The binder covered a stretch of epoxyqueuosine reductase QueH from Spirochaetota where loops and helices form a small hydrophobic patch flanked by lysines and arginines. It was an 87-residue minibinder that laid its first helix across this surface. All structures and outcomes here are model predictions, with nothing measured experimentally.

Target sequence: MSRGKTGTHYSLLMDNCLSALKGVEKLALHSCCGPCSSACIVRLASHFEITVFYYNPNIDTLDEYTHRAGEQRRLIAEMPTPNPVQFVDACYTPAEFEAVANPFGAEQEGGSRCTACYALRLERTAIFAREREIPWMCSTLSVSPMKDAVRINEIGNRVAEKHGIKWLWSDFKKQNGYQQSIALSREYGLYRQDYCGCRWSRQARCEQVRQKLSDDCTDRHM

Starting binder: DDDDDDDDEEEEYEDVREDIEDLLLYYKERAINPDDERELKEVEKLLKQIRSLDFSDLYALNIKSGFGFYTMDEFIKLMEEALKKSQ

The two are predicted to dock like this:
């Protein structure tokens, strides 16, 4: 049974698009985190002047937001790129996330709540791109093995078209992109977060840790 | 479509293999006890097994990106059960 369109298909569509560019253009890159953006910047910075747009109202505390945003800023300052990369911090606006996420409650990660979260962040990126007259946009969201590139591309293309922005078809985990993000994170000593960002993902991670510690204790006393 | 079926099958094979390998690496990077050499050895064993499977065996695993949020032990168990069925 076919799996339908693959992440590899999206990654190849991106390669075709990049090869057709007639020079260095501008691109708004929504970044969920420094590690994911590192692989994206390496792959894209020879084709674009990238503006990294850091809009993540889903992150559950100001302290965590500030830490992750600081790591993003540091990466951009330290990593050499063939074309300029700019950083724009959209600032911490958790009420915007709560408004779209609360109706779904404690759904499993990857469900309707996460879909609404992607749509919120990608549409705000499209609005930002329009306001700054940046013709292209994409997102680091597809670097994670836990995120569905088909859904991300569908949402991204829809919100980009709505706002007159070109969406860059992509699956950044493909062609060793996830592995590269790990290698670059080690190279630059980036903070590696162990949950997506929202309170539900934090709670899910805490439960995973609690269950593992309980299972290890039980297994030892069998 | 007049696109070669071999190209589509190769694309799907590599896509599925990379998804599974990335998930194993994802769980390795998120290990609760990173000093536990047993978990590292189990991940490395599974990576070798995945790389030796042909397409029908990989496809039978029915694992893709965006797969649910399991603990590392649960994912390893799921992988082992799926590999058994592919035999």

Each round mutated the parent, meaning the best binder so far. Residues numbered above 100 are always the target's, and lower ones are the binder's unless marked otherwise.

Round 1 combined E18K, I32Y and T71N. Glu18, on the first helix, packed against Lys174 and hydrogen bonded to the backbone of Gln175 and Asn176. Ile32 touched Val209 and Lys212, and loop residue Thr71 touched Gln208. Predicted binding was about flat versus the parent, which stayed. In a shifted pose, Lys18 lost its contacts and Asn71 only grazed Gln208, while Tyr32 lay against Arg205, Gln208 and Lys212, possibly compensating.

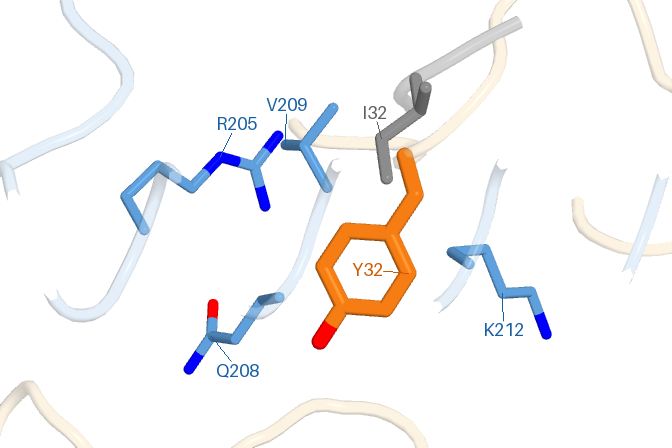
I32Y, with the old side chain gray, the new one orange, and target Arg205, Gln208, Val209 and Lys212 blue. These views use one predicted model apiece and draw its polar contacts as dashes; the text follows the consensus of the predictions, so the two can differ.

Round 2 tried D19Y, at a salt bridge to Lys174, with I32L beside Val209 and Lys212. Modelled with the target, the variant seemed a far weaker binder and could not be placed reliably. Losing the charge pair is a likelier cause than the conservative leucine swap.

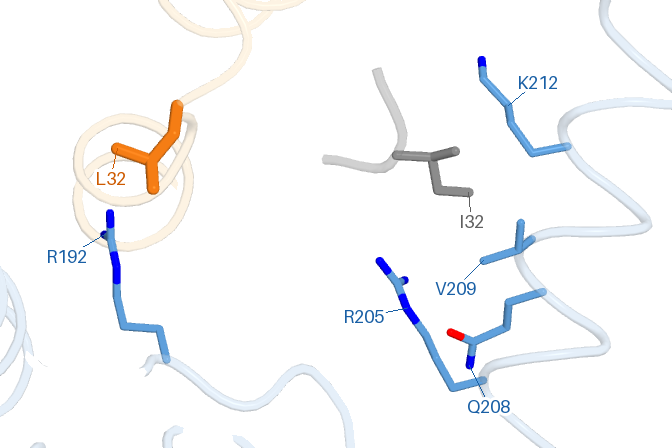
I32L laid onto the parent's pose, near target Arg205, Gln208, Val209 and Lys212.

Round 3 made E12D, E18Y and F67M. Glu18 held the Lys174 loop, Glu12 brushed the target's Arg3 and Thr6, and loop residue Phe67 brushed Met146. The variant was expected to fall short of the parent. None of the new side chains kept a steady contact, and Asp15 lost its backbone hydrogen bond to Lys174. That loop's grip probably loosened, although round 1 had absorbed a similar loss.

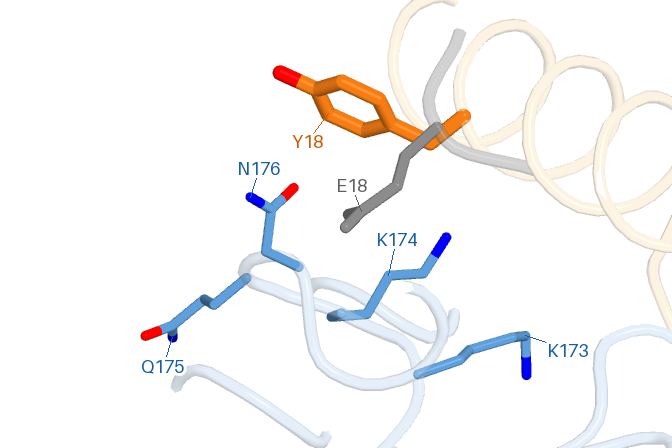
E18Y beside target Lys173, Lys174, Gln175 and Asn176.

Round 4 paired R30A with G68F. Arg30 bonded to the backbone of Asp194 and sat near Arg205, while loop residue Gly68 skimmed Met146. Against the parent, the variant lost heavily on predicted affinity. No trustworthy pose emerged; removing arginine's reach or crowding a glycine position could each be responsible.

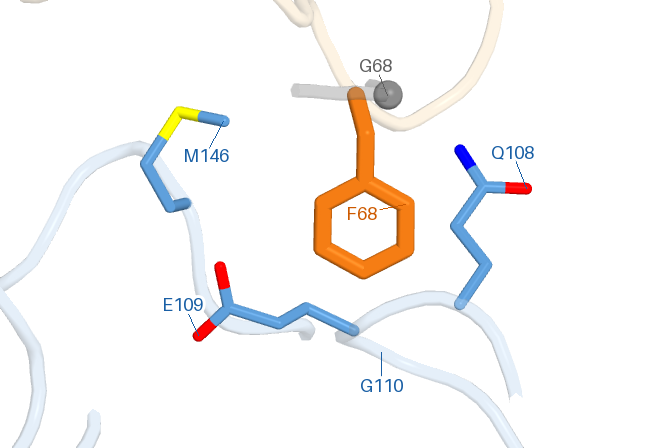
G68F laid onto the parent's pose, near target Gln108, Glu109, Gly110 and Met146.

Round 5 brought E11Q and E18S. Glu11 hydrogen bonded to the target's Thr6 and His9, and Glu18 to the Lys174 loop. The change seemed to hurt predicted binding. Gln11 merely packed on the target's Thr8, and Ser18, probably too short, reached nothing. Asp15 again lost its backbone bond.

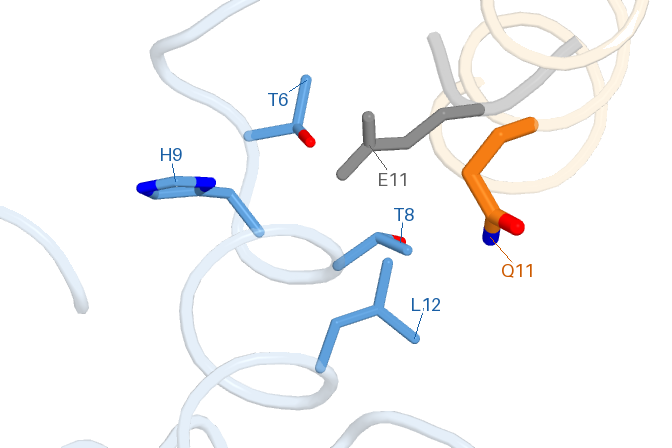
E11Q with target Thr6, Thr8, His9 and Leu12.

Round 6 tested E29F and E39D. Glu29 packed on Ile182 and paired with Arg186 and Arg192, while Glu39, on the second helix, paired with Lys212. Predicted binding was far down versus the parent. Phe29 touched the same residues but could form no salt bridges, and the shorter Asp39 no longer held Lys212. Packing apparently could not replace charge pairing.

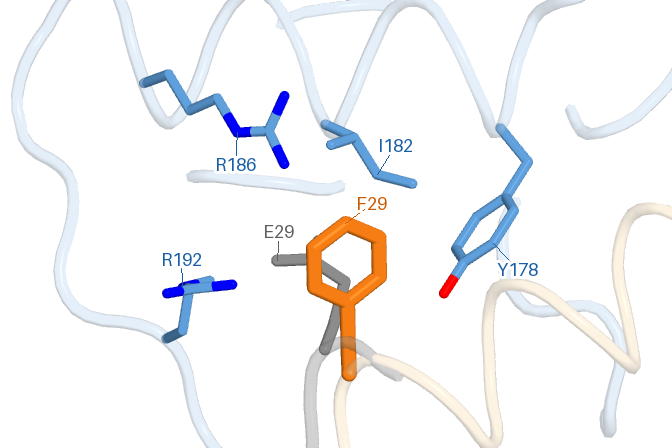
E29F among target Tyr178, Ile182, Arg186 and Arg192.

Round 7 introduced D22A, L25A and G68Q. Asp22 packed on Pro145 and Tyr178, Leu25 on Gln179, and Gly68 lay at the edge of Met146. The modelled variant appeared to be a weaker binder. Both alanines still touched the target and Gln68 did not, but the pose moved, costing the Glu18 bond to Asn176 and the Glu29 bridge to Arg186. Smaller side chains may have let the helix settle differently.

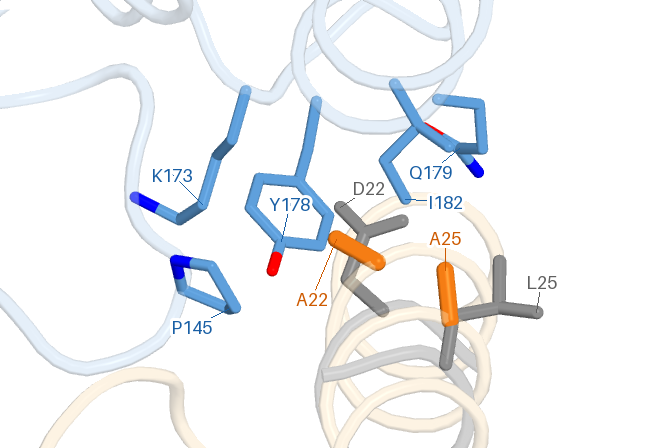
D22A and L25A facing target Pro145, Lys173, Tyr178, Gln179 and Ile182.

Round 8 combined D22N and Y26W, a turn apart on the first helix. Both old residues touched Pro145 and Tyr178, and Tyr26 also touched Met146. Given these mutations, the variant was expected to surpass the parent, and it replaced it. The pose shifted, with Trp26 covering the same patch and Asn22 adding a hydrogen bond to the Lys173 backbone. An amide can donate such a bond where a carboxylate cannot, and the larger ring may also have helped.

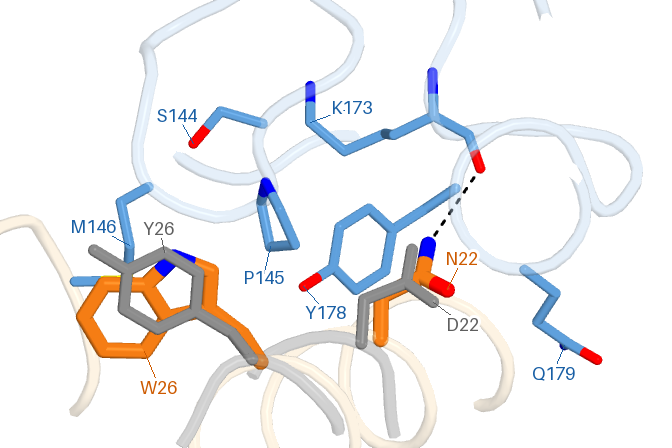
Y26W and D22N against target Pro145, Met146, Lys173 and Tyr178.

Round 9 made D15G, N22D and E29L. Asp15 formed a salt bridge with Lys174, Asn22 bonded to Lys173, and Glu29 paired with Arg186. The variant lost to the parent on predicted affinity by a wide margin. All those interactions vanished, though Gly15 kept its backbone bond and Asp22 and Leu29 still packed. Their combined loss probably explains the drop.

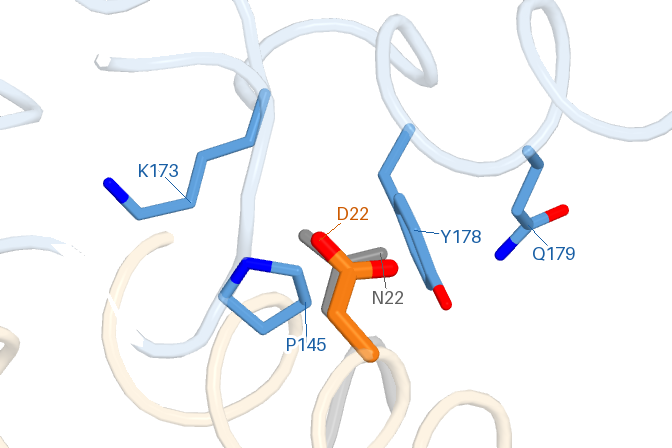
N22D near target Pro145, Lys173, Tyr178 and Gln179.

Round 10 tried W26Y, I32E and G66L. Trp26 covered the hydrophobic patch, Ile32 touched Gln208, Val209 and Lys212, and Gly66 grazed the target's Arg3. The change seemed to do little to predicted binding, so the parent stayed. Tyr26 kept the patch, Glu32 paired with Arg205, and Leu66 held nothing. The shifted pose also brought Phe69 onto Glu109 and Met146, so gains may have masked losses.

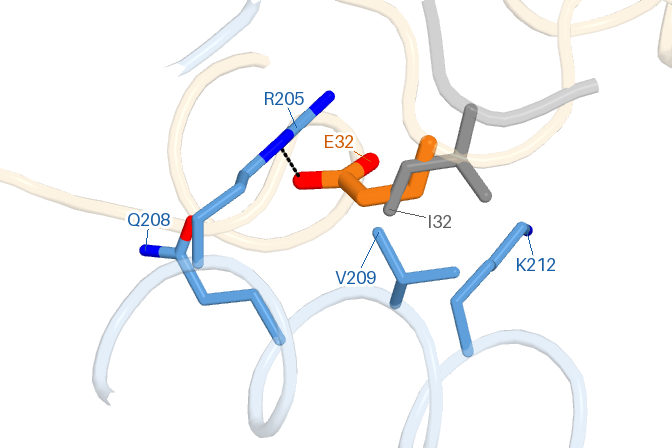
I32E with target Arg205, Gln208, Val209 and Lys212.

Round 11 brought D19L, W26L and S65Q. Asp19 paired with Lys174, Trp26 sat on the patch, and Ser65 brushed the target's Arg3. Predicted binding fell far below the parent's. As in round 2, replacing Asp19 coincided with an unreliable pose, though losing the aromatic ring could matter equally.

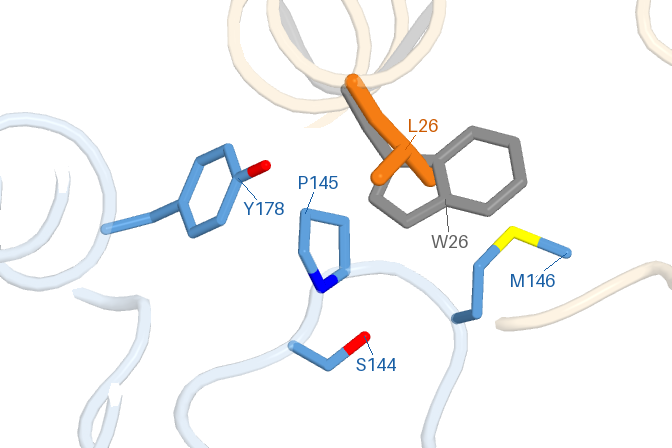
W26L beside target Ser144, Pro145, Met146 and Tyr178.

Round 12 tested L23K, P34D and S56A. Leu23 packed on the target's Arg3, while Pro34, at the end of the first helix, and Ser56, on the third, had no lasting contacts. In the model the variant was seemingly a stronger binder, and it became the parent. Asp34 formed salt bridges with Arg205 and Lys212, despite nearby Asp194. In the shifted pose Lys23 and Tyr27 packed on Met146, while Ala56 stayed clear of the target. The new charge pairs are a plausible cause, but no mutation was tested alone.

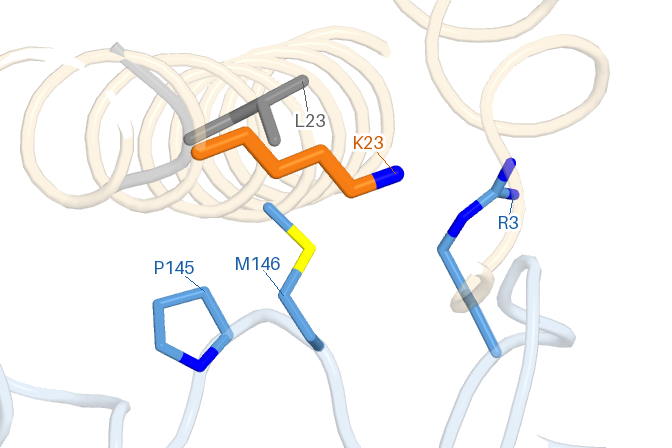
L23K near target Arg3, Pro145 and Met146.

Round 13 combined D4A, E11K and E18N. Asp4 and Glu11 had no steady partners in this parent, whereas Glu18 now also formed a salt bridge with Lys174. The variant was expected to bind less well than the parent. None of the new residues engaged, and the Asp15 and Asn22 bonds involving the Lys174 loop went too, pointing toward position 18.

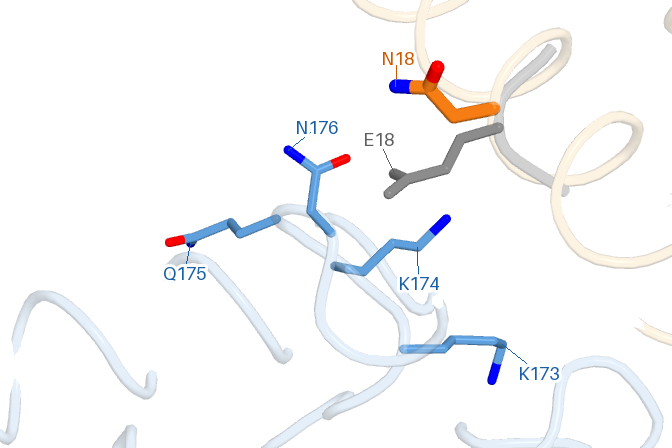
E18N beside target Lys173, Lys174, Gln175 and Asn176.

Round 14 made W26Y, R30Q and F69Y. Trp26 covered the patch, Arg30 paired with Asp194 and bonded to Gln208, and Phe69 touched Glu109 and Met146. The variant roughly tied on predicted affinity and was not kept. Tyr26 again held the patch, Gln30 only packed on Arg205, and Tyr69 moved to Gln108. Relieving repulsion from Arg205 may have offset the lost bonds.

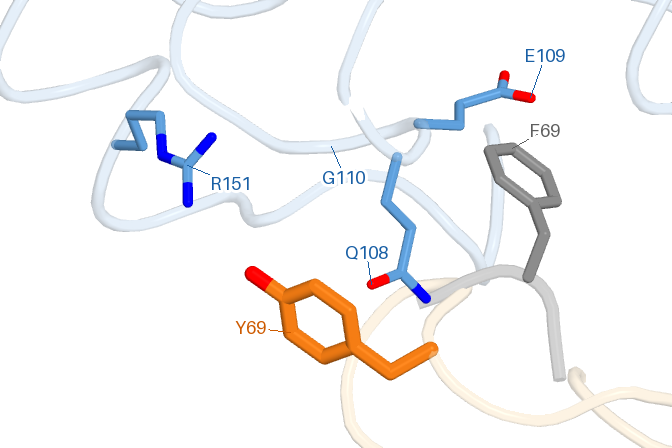
F69Y, with the old binder laid onto the new pose, near target Gln108, Glu109, Gly110 and Arg151.

Round 15 tried D8E, E18Q and W26Q. Asp8 paired with the target's Arg3, Glu18 with Lys174, and Trp26 lay on the patch. The change seemed to hurt predicted binding badly. No dependable pose was found, plausibly because a charge anchor and the aromatic ring went together.

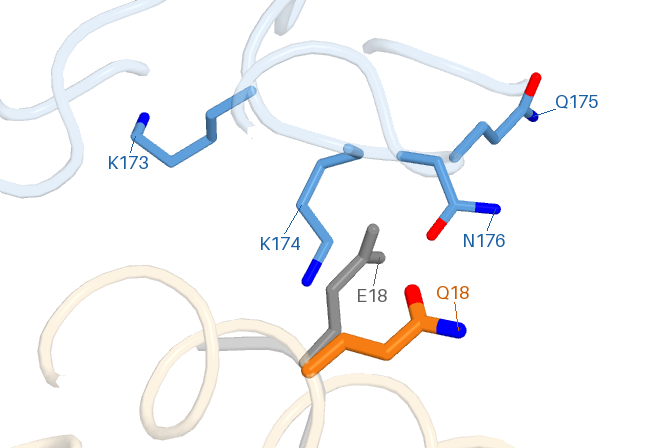
E18Q laid onto the parent's pose, by target Lys173, Lys174, Gln175 and Asn176.

Round 16 introduced D5E, E12K and D15K. Of the old residues only Asp15 was engaged, holding Lys174. Predicted binding was far down against the parent. Glu5 and Lys12 found no partner, Lys15 packed on the target's Thr8 instead, and the Glu18 salt bridge disappeared as well. Charge reversal likely disrupted the acidic cluster around Lys174.

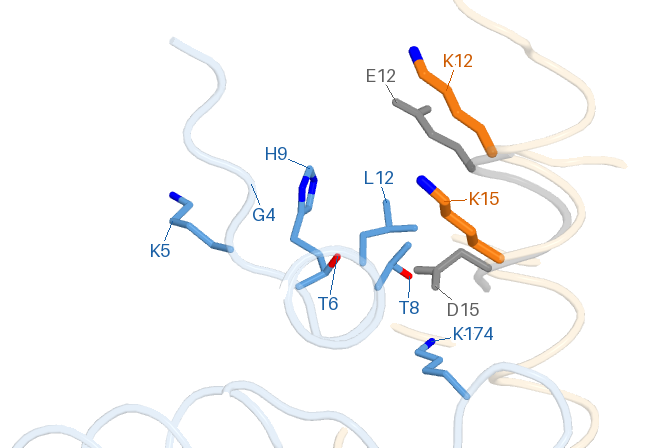
D15K and E12K near target Lys5, Thr6, Thr8, His9 and Lys174.

Round 17 tested E21R, N22S and F67W. Glu21 bonded to Gln179, Asn22 to the Lys173 backbone, and Phe67 packed on Met146, Lys147 and Asp148. The modelled variant looked like a weaker binder. Arg21 kept its bond, but Ser22 only packed, and Trp67 traded Met146 for Gly110 and Arg151. Glu18 also lost its salt bridge, so a looser hold on the Lys174 loop may have contributed.

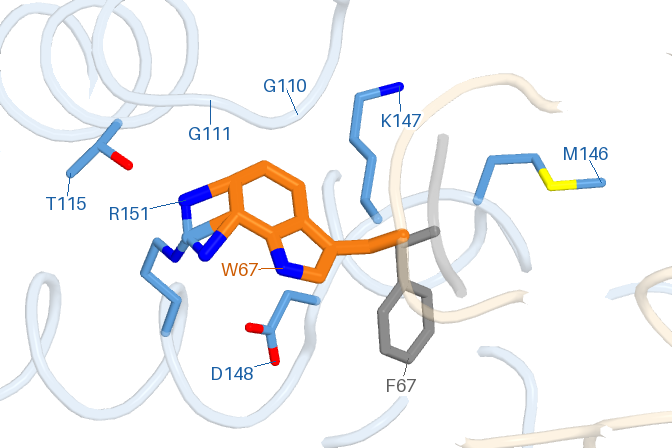
F67W among target Gly110, Met146, Lys147, Asp148 and Arg151.

Round 18 paired D5E with E12D, neither old residue having a steady contact. The variant was expected to about equal the parent, which stayed. Glu5 remained free, while Asp12 hydrogen bonded to the target's Lys5 backbone and His9. Loss of the Glu18 salt bridge may have cancelled that gain.

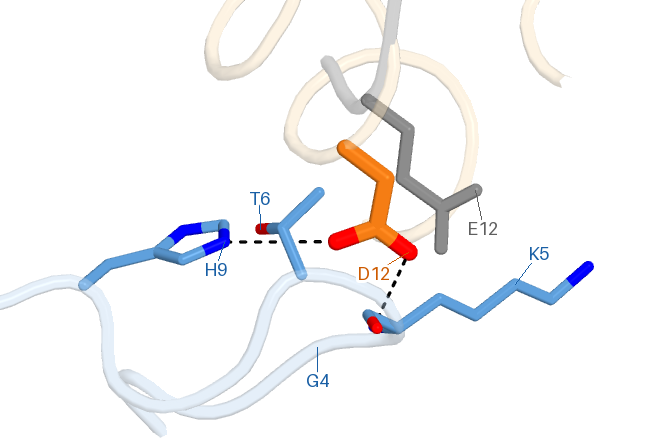
E12D with target Gly4, Lys5, Thr6 and His9.

The best design overall came from round 12 and carried D22N, L23K, Y26W, P34D and S56A. It was predicted to bind far better than the start, with a confidently modelled interface.

Final binder: DDDDDDDDEEEEYEDVREDIENKLLWYKERAINDDDERELKEVEKLLKQIRSLDFADLYALNIKSGFGFYTMDEFIKLMEEALKKSQ

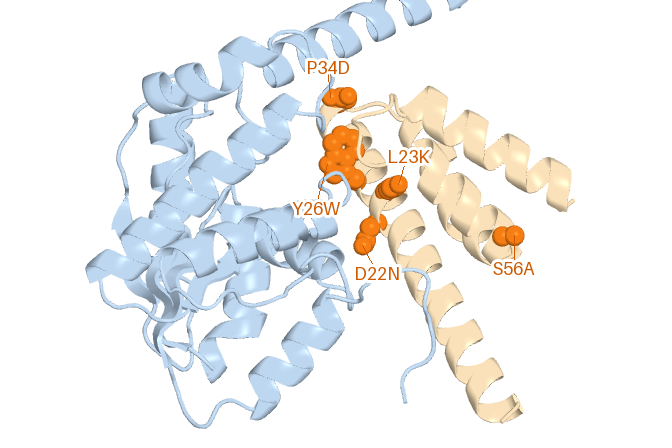
The final complex, with the target pale blue, the binder pale orange, and side chains that differ from the start as orange spheres.

The predictions favored an aromatic center with acidic flanks. Position 26 suited tryptophan or tyrosine over the target's Pro145, Met146 and Tyr178, with Asn22 alongside to bond to the Lys173 backbone. On one flank, Asp15, Glu18 and Asp19 surrounded Lys174. On the other, Glu29 met Arg186 and Arg192, Asp34 met Arg205 and Lys212, and Glu39 also reached Lys212. Positions 32 and 69 seemed more permissive.

The models argued against neutralizing or reversing those acids, although one variant with Lys18 broke even, and against removing the ring at 26. Because mutations always came in groups, these preferences are inferences from recurring patterns.